# Refining a minibinder against a YdeI/OmpD-associated protein

The target is a Microlunatus protein annotated as Bacteriocin-protection, YdeI or OmpD-Associated, possibly one domain of it.

Target sequence: MPGFDAEVRASGRGSHAVVVPKAVVAELGARRVRATLGAESFEATLGAYGGRTFLGLRKSLLTALGVTAGDTVHVDLEPAAPLEEPVVEPAPLTCAELDEALAADVALHDAWTALPEGHRDEYGRWISGAEDPETRRARIARTRARLLR

Starting binder: MKKELKKKIEELKEEIKVFKKSFKTPEEIKIIRKLEELAEALKRIIFDPELIWLILERIEEIKKELEKIADKKNEANNFLIILDELQEEVKKLQ

Every structure and change in binding described here is a computer prediction, not a measurement.

## Step 1: Asn74→Ser

In the binder's fourth helix, Asn74 rests against target Phe42 and Arg58 and hydrogen-bonds to the latter. What happens with the shorter serine?

The design ranks about level with the start, which remains the reference, the best design so far. Serine only grazes this patch, so the lost bonding seems dispensable here.

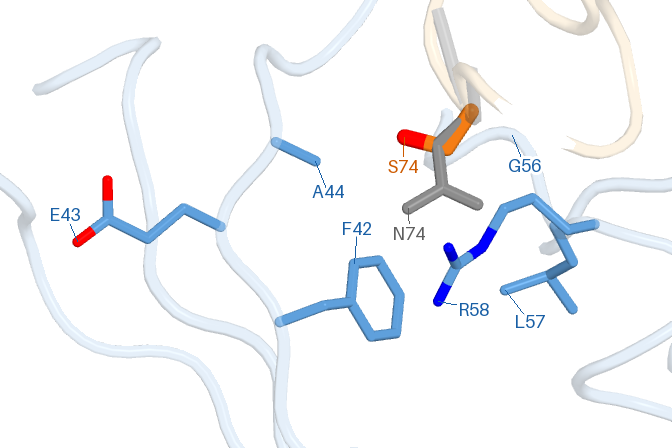
Asn74→Ser near target Phe42 and Arg58, with the old side chain gray, the new one orange and target residues blue. The close-ups each come from a single predicted structure, whose polar contacts are dashed; the text goes by what most predictions agree on, which may be fewer bonds.

## Step 2: Glu37→Lys

Binder Glu37, in helix 2, hydrogen-bonds to the backbone of target Ala91. How does reversing its charge fare?

Predicted affinity decreases, and glutamate stays. The lysine's position is uncertain, but it could not accept a backbone hydrogen bond as glutamate can.

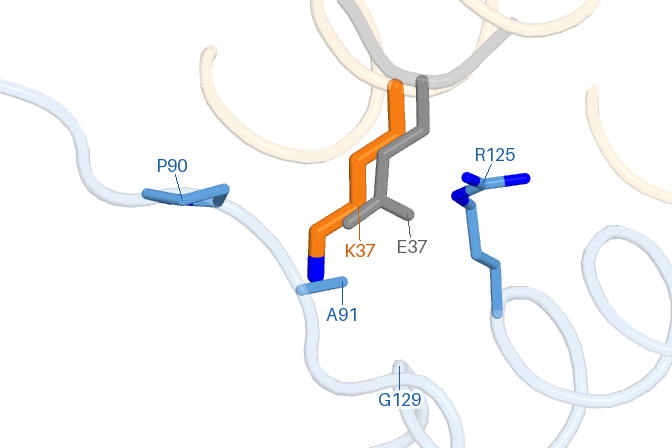
Glu37→Lys near target Pro90, Ala91 and Arg125.

## Step 3: Val18→Ile, Arg33→Lys, Ile45→Thr, Glu85→Lys

Binder Val18 touches target Arg31, and Ile45 touches target Glu122. Binder Arg33 lies along the target's Val88–Ala91 loop and bonds to the Gly129 backbone, while binder Glu85 pairs with target Arg52. What do these replacements do together?

They are predicted to destabilize the complex and are dropped. Ile18 and Thr45 keep their partners, but the Gly129 bond and Arg52 salt bridge disappear. Either loss could contribute.

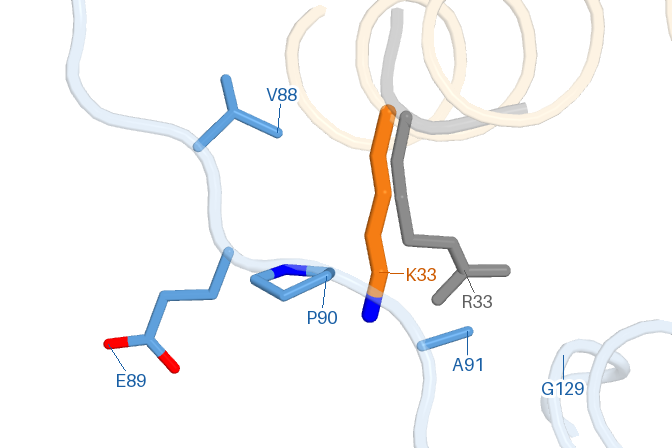
Arg33→Lys beside target Val88–Ala91 and Gly129.

## Step 4: Lys21→Pro, Ile82→Phe

Binder Lys21, late in helix 1, lies against target Leu83–Glu85. Binder Ile82, in helix 4, meets target Tyr49 and Phe54. How do two ring-shaped side chains fare?

Predicted affinity increases greatly, making this the reference. Pro21 retains target Leu83 and Glu85, while Phe82 touches Tyr49. Proline may stiffen the helix end, and phenylalanine may suit its aromatic neighbor, but the contacts alone do not explain so large a gain or apportion it.

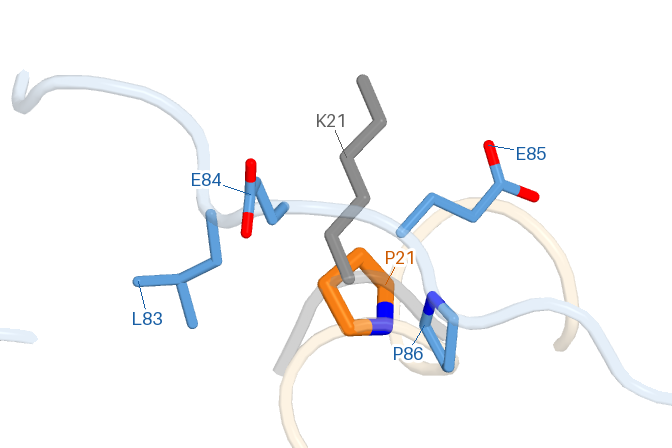
Lys21→Pro beside target Leu83–Pro86.

## Step 5: Glu15→Leu, Val18→Ile, Pro21→Lys, Asn78→Glu

Binder Glu15 pairs with target Arg31 and bonds to the Ala48 backbone. Binder Val18 touches Arg31, Pro21 touches target Leu83 and Glu85, and Asn78 now just brushes target Gly47. Where does this set rank?

It ranks lower and is discarded. Leu15 trades its polar links for packing on target Gly47 and Tyr49, Ile18 keeps Arg31, and Lys21 regains target Glu84. Glu78 bonds to the target backbone around Gly56. Burying that charge or losing proline may outweigh the added contacts.

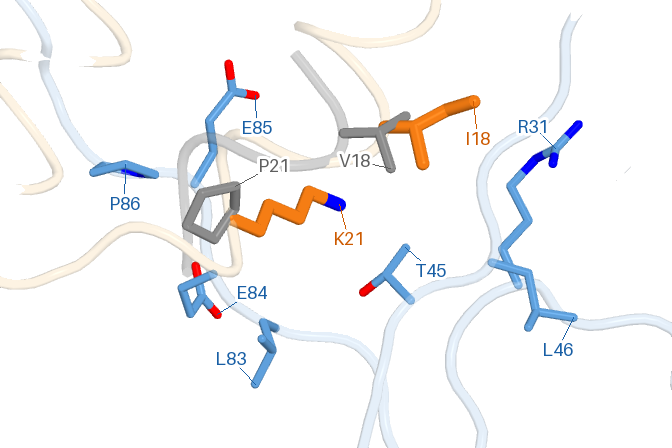
Pro21→Lys and Val18→Ile near target Leu83–Pro86 and Arg31.

## Step 6: Asn78→Ile

Binder Asn78, in helix 4, makes only glancing contact with target Gly47. What if it becomes hydrophobic?

The design is expected to be a stronger binder and becomes the reference. Ile78 only skims target Tyr49, while binder Glu85 gains a hydrogen bond to that tyrosine. A nonpolar side chain plausibly suits these aromatic surroundings better than an unpaired amide.

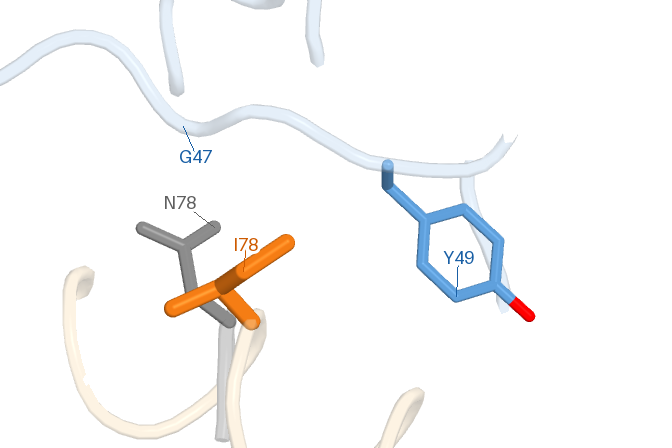
Asn78→Ile near target Gly47 and Tyr49.

## Step 7: Glu67→Lys, Phe82→Trp

Binder Glu67, in helix 3, forms a salt bridge with target Arg13, and binder Phe82 leans on target Tyr49. What follows from a charge reversal and a larger ring?

Predicted affinity is essentially unchanged, so the reference stands. Lys67 puts a positive charge near Arg13, while Trp82 keeps Tyr49 and bonds to the target's Ala48 backbone. The effects may cancel, or both may be small.

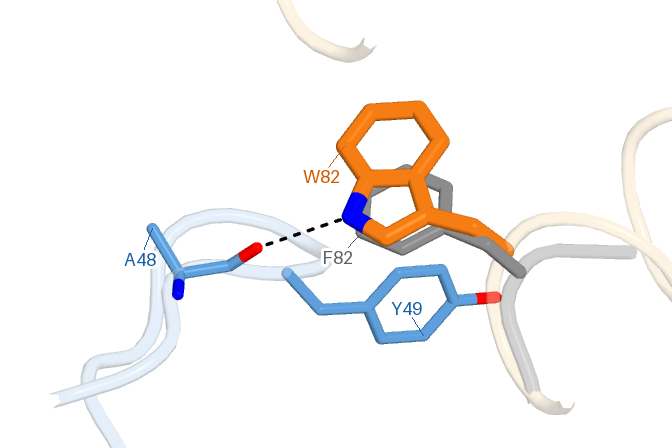
Phe82→Trp beside target Ala48 and Tyr49.

## Step 8: Ala70→Gln

Binder Ala70, late in helix 3, has no lasting contact with the target. What does a longer, polar side chain do?

The design is less likely to bind, by the model, and is set aside. Gln70 hydrogen-bonds to target Gly14 and Ser15, but binder Ser22 loses its bond to target Thr45, and binder Glu85 its bond to Tyr49. The local gain may cost a good fit elsewhere.

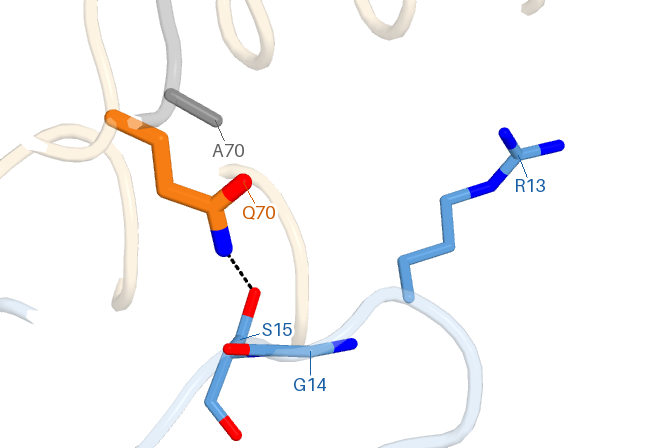
Ala70→Gln near target Arg13, Gly14 and Ser15.

## Step 9: Asn74→Ser

In the current reference, binder Asn74 sits against target Gly56 and Arg58. How does serine fare in this setting?

It ranks lower, so asparagine stays. Serine again makes only faint contact, and binder Ser22 loses its bond to target Thr45. The contrast with step 1 suggests that a replacement's cost depends on the surrounding design.

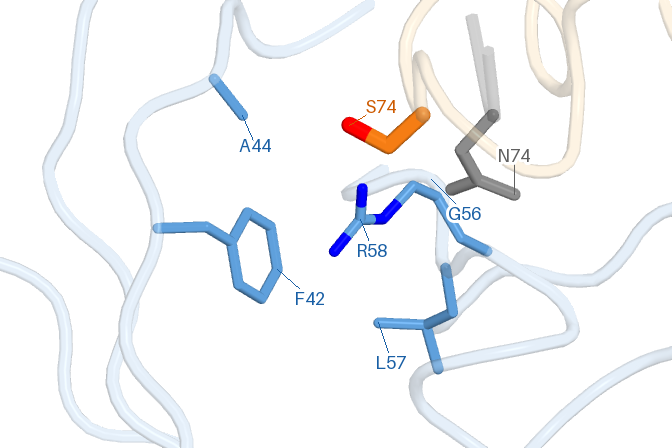
Asn74→Ser near target Gly56, Leu57 and Arg58.

## Step 10: Val18→Gly, Arg58→Ala, Glu61→Tyr, Asp84→Asn

Binder Val18 touches target Arg31. Binder Arg58 lies on target Trp126 and pairs with Glu122, while binder Glu61 and Asp84 pair with target Arg139 and Arg13, respectively. What is the combined effect?

Predicted affinity decreases sharply, and the reference holds. Ala58 and Tyr61 have no stable partners, and Gly18 and Asn84 hardly reach the target. Lost salt bridges, lost packing and a helix-loosening glycine could all contribute.

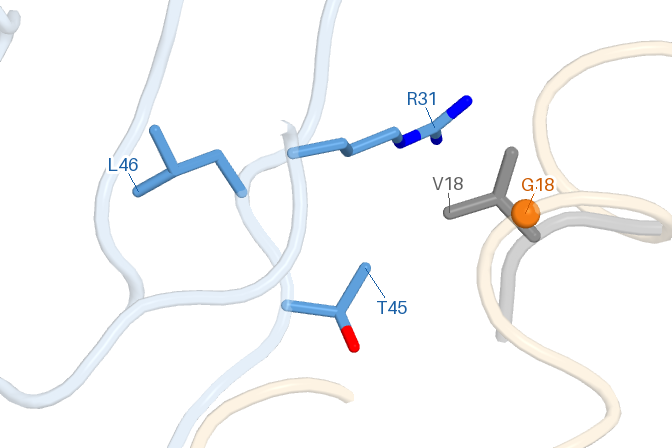
Val18→Gly near target Arg31, Thr45 and Leu46.

## Step 11: Glu15→Leu, Ser22→Ala, Ala70→Gln, Ile81→Met

Binder Glu15 engages target Arg31 and Ala48, and Ser22 bonds to target Thr45. Binder Ala70 has no regular partner, and Ile81 touches target Ser11 and Tyr49. How does this combination do?

It is predicted to stabilize the complex and becomes the reference. Leu15 settles on target Gly47, Ala22 gives up the Thr45 bond, and Gln70 bonds along target Arg13–Ser15. Met81 reaches target Ser15, Ala17 and Phe54, perhaps fitting that strand surface better through its flexibility. No single replacement can take the credit, and Gln70 alone ranked lower.

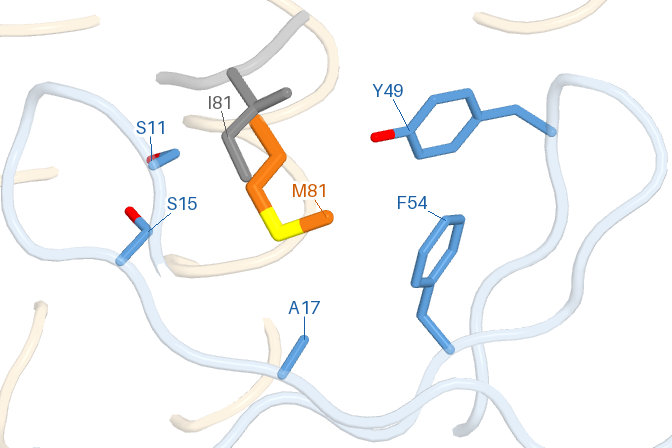
Ile81→Met among target Ser11, Ser15, Ala17, Tyr49 and Phe54.

## Step 12: Glu11→Lys, Glu40→Arg, Arg58→Pro, Glu67→Lys

Binder Glu11 touches target Tyr49 and bonds to the Gly50 backbone, while Glu40 grazes target Glu122. Binder Arg58 rests on target Trp126, and Glu67 pairs with target Arg13. What comes of added positive charge and a proline?

The design is expected to be a weaker binder and is not kept. Lys11 loses the backbone bond, Lys67 loses Arg13, and Arg40 sits near the like-charged target Arg125. Pro58 scarcely reaches Trp126 and may also distort helix 3.

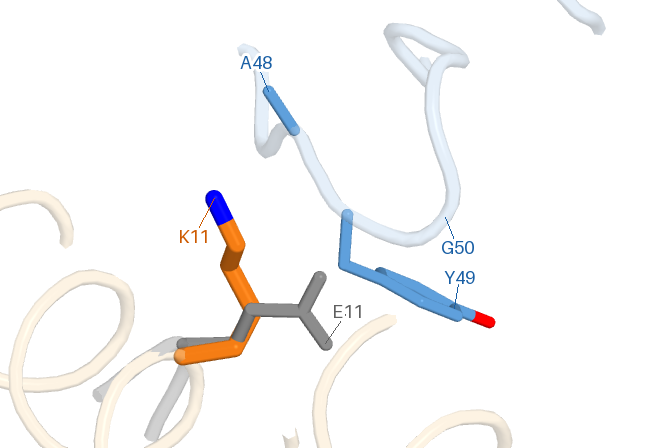
Glu11→Lys beside target Ala48, Tyr49 and Gly50.

## Step 13: Glu14→Asp, Phe19→Ser, Lys30→Arg, Lys63→Trp

Binder Glu14 brushes target Arg31, and Phe19 covers target Thr45–Gly47. Binder Lys30 pairs with target Glu131, while Lys63 lies against the like-charged target Arg13. Which way does the prediction move?

It hardly moves, and the reference is retained. Ser19 gives up most of the ring's packing, but Asp14 gains a salt bridge to Arg31, Arg30 keeps Glu131, and Trp63 meets Arg13 without repulsion. Gains may offset losses.

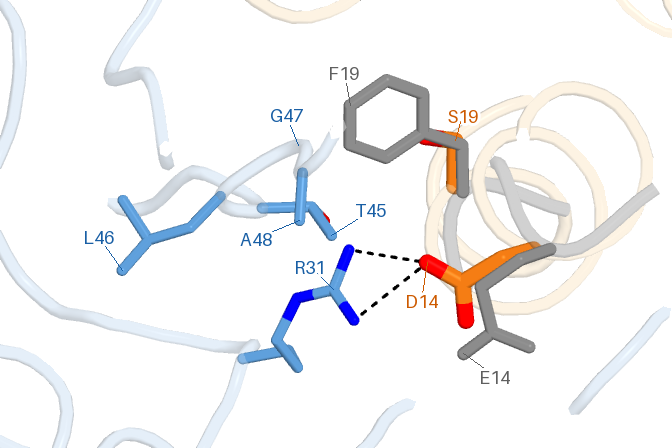
Phe19→Ser and Glu14→Asp near target Thr45–Gly47 and Arg31.

## Step 14: Ala39→Glu, Glu57→Gln

Binder Ala39, in helix 2, has no steady partner, and Glu57, in helix 3, forms a salt bridge with target Arg142. What happens when one gains a charge and the other loses it?

The design ranks about the same, leaving the reference in place. Glu39 also stays clear of the target, while Gln57 hydrogen-bonds to Arg142, apparently an adequate substitute.

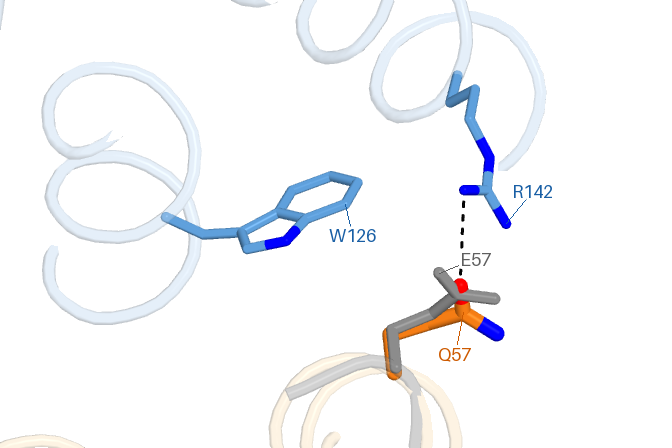
Glu57→Gln near target Trp126 and Arg142.

## Step 15: Ala41→Lys

Binder Ala41, in helix 2, sits against target Glu122. How does a positive side chain fare next to this acid?

Predicted affinity decreases, so alanine stays. Lys41 touches Glu122 without forming a salt bridge, and binder Arg44 loses its own to target Asp121. The longer side chain may crowd its neighbor.

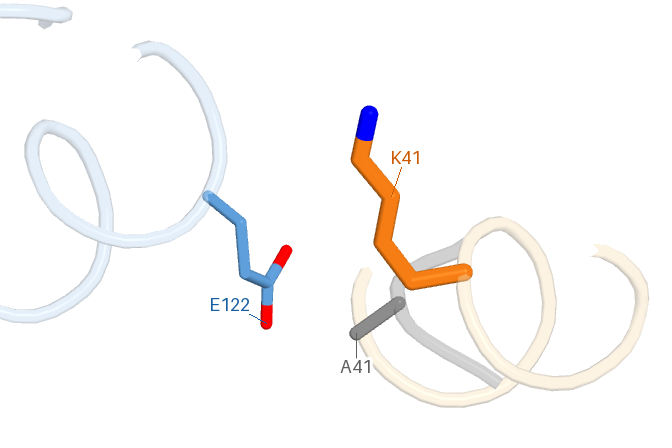
Ala41→Lys beside target Glu122.

## Step 16: Ala41→Arg, Glu60→Trp

Binder Ala41 still faces target Glu122, and Glu60, in helix 3, pairs with target Arg13. What do two bulkier residues bring?

The design ranks lower, and neither is kept. Arg41 pairs with Glu122 but approaches the positive target Arg125, and binder Arg44 again loses Asp121. Trp60 finds no lasting partner. Either replacement could be responsible, though crowding at position 41 would fit the lysine result too.

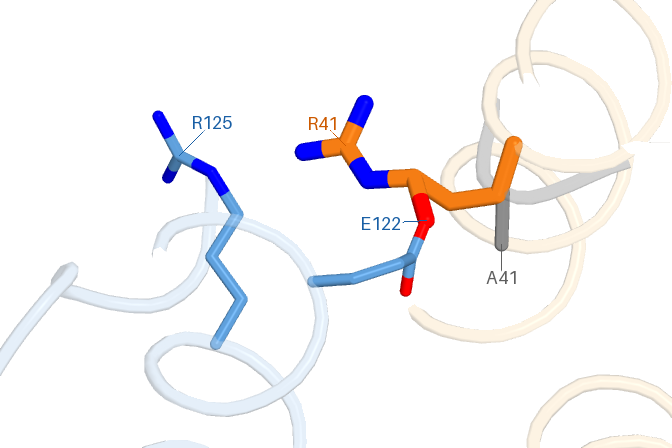
Ala41→Arg near target Glu122 and Arg125.

## Step 17: Glu57→Phe, Asn77→Thr, Leu80→Gln, Phe82→Ile

Binder Glu57 pairs with target Arg142, and Asn77 bonds to the target's Leu57 backbone. Binder Leu80 skims target Arg13 and Ser15, and Phe82 touches Tyr49. How does this set compare?

It is less likely to bind, by the model, and is dropped. Phe57 packs against target Trp126 and Arg142 without polar bonding, and Thr77 switches to the target's His16 backbone. Gln80 meets Arg13 and Ser15, and Ile82 keeps Tyr49, but binder Gln70 loses its Gly14 and Ser15 bonds. Those polar losses or the missing ring at position 82 may be responsible.

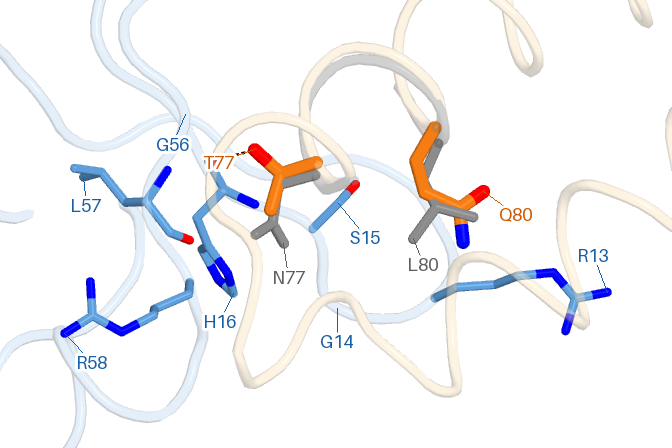
Asn77→Thr and Leu80→Gln near target Arg13–His16 and Gly56–Arg58.

## What the predictions favor

The best design comes from step 11 and ranks far higher than the start, with a confidently predicted interface. It carries Glu15→Leu, Lys21→Pro, Ser22→Ala, Ala70→Gln, Asn78→Ile, Ile81→Met and Ile82→Phe.

Final binder: MKKELKKKIEELKELIKVFKPAFKTPEEIKIIRKLEELAEALKRIIFDPELIWLILERIEEIKKELEKIQDKKNEANIFLMFLDELQEEVKKLQ

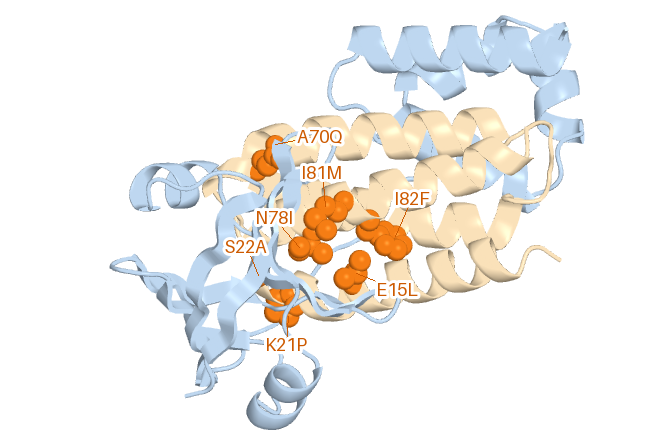
The final complex, with the target pale blue, the binder pale orange and side chains that differ from the start as orange spheres.

The predictions favor hydrophobic side chains at binder positions 78, 81 and 82, against the target surface formed by Ala17, Tyr49 and Phe54. Only Ile78 ranks higher as a lone replacement. Pro21, beside target Leu83, and Phe82 share the largest gain. Binder Trp53 and Leu54 cover target Tyr123 and Trp126, though neither is varied.

Around this packing, the favored design keeps acids at binder positions 60, 61 and 67 for target Arg13 and Arg139, and a polar partner at 57 for Arg142. It also keeps binder Arg44 for target Asp121 and Glu122, and Arg33, Glu37 and Asn74 for bonds to the target backbone.

The predictions argue against lysine at binder position 37, a long basic side chain in place of Ala41 and, in the improved design, serine at 74. Sets that put glycine at 18 or proline at 58, within helices, also rank lower, so both are best treated with caution.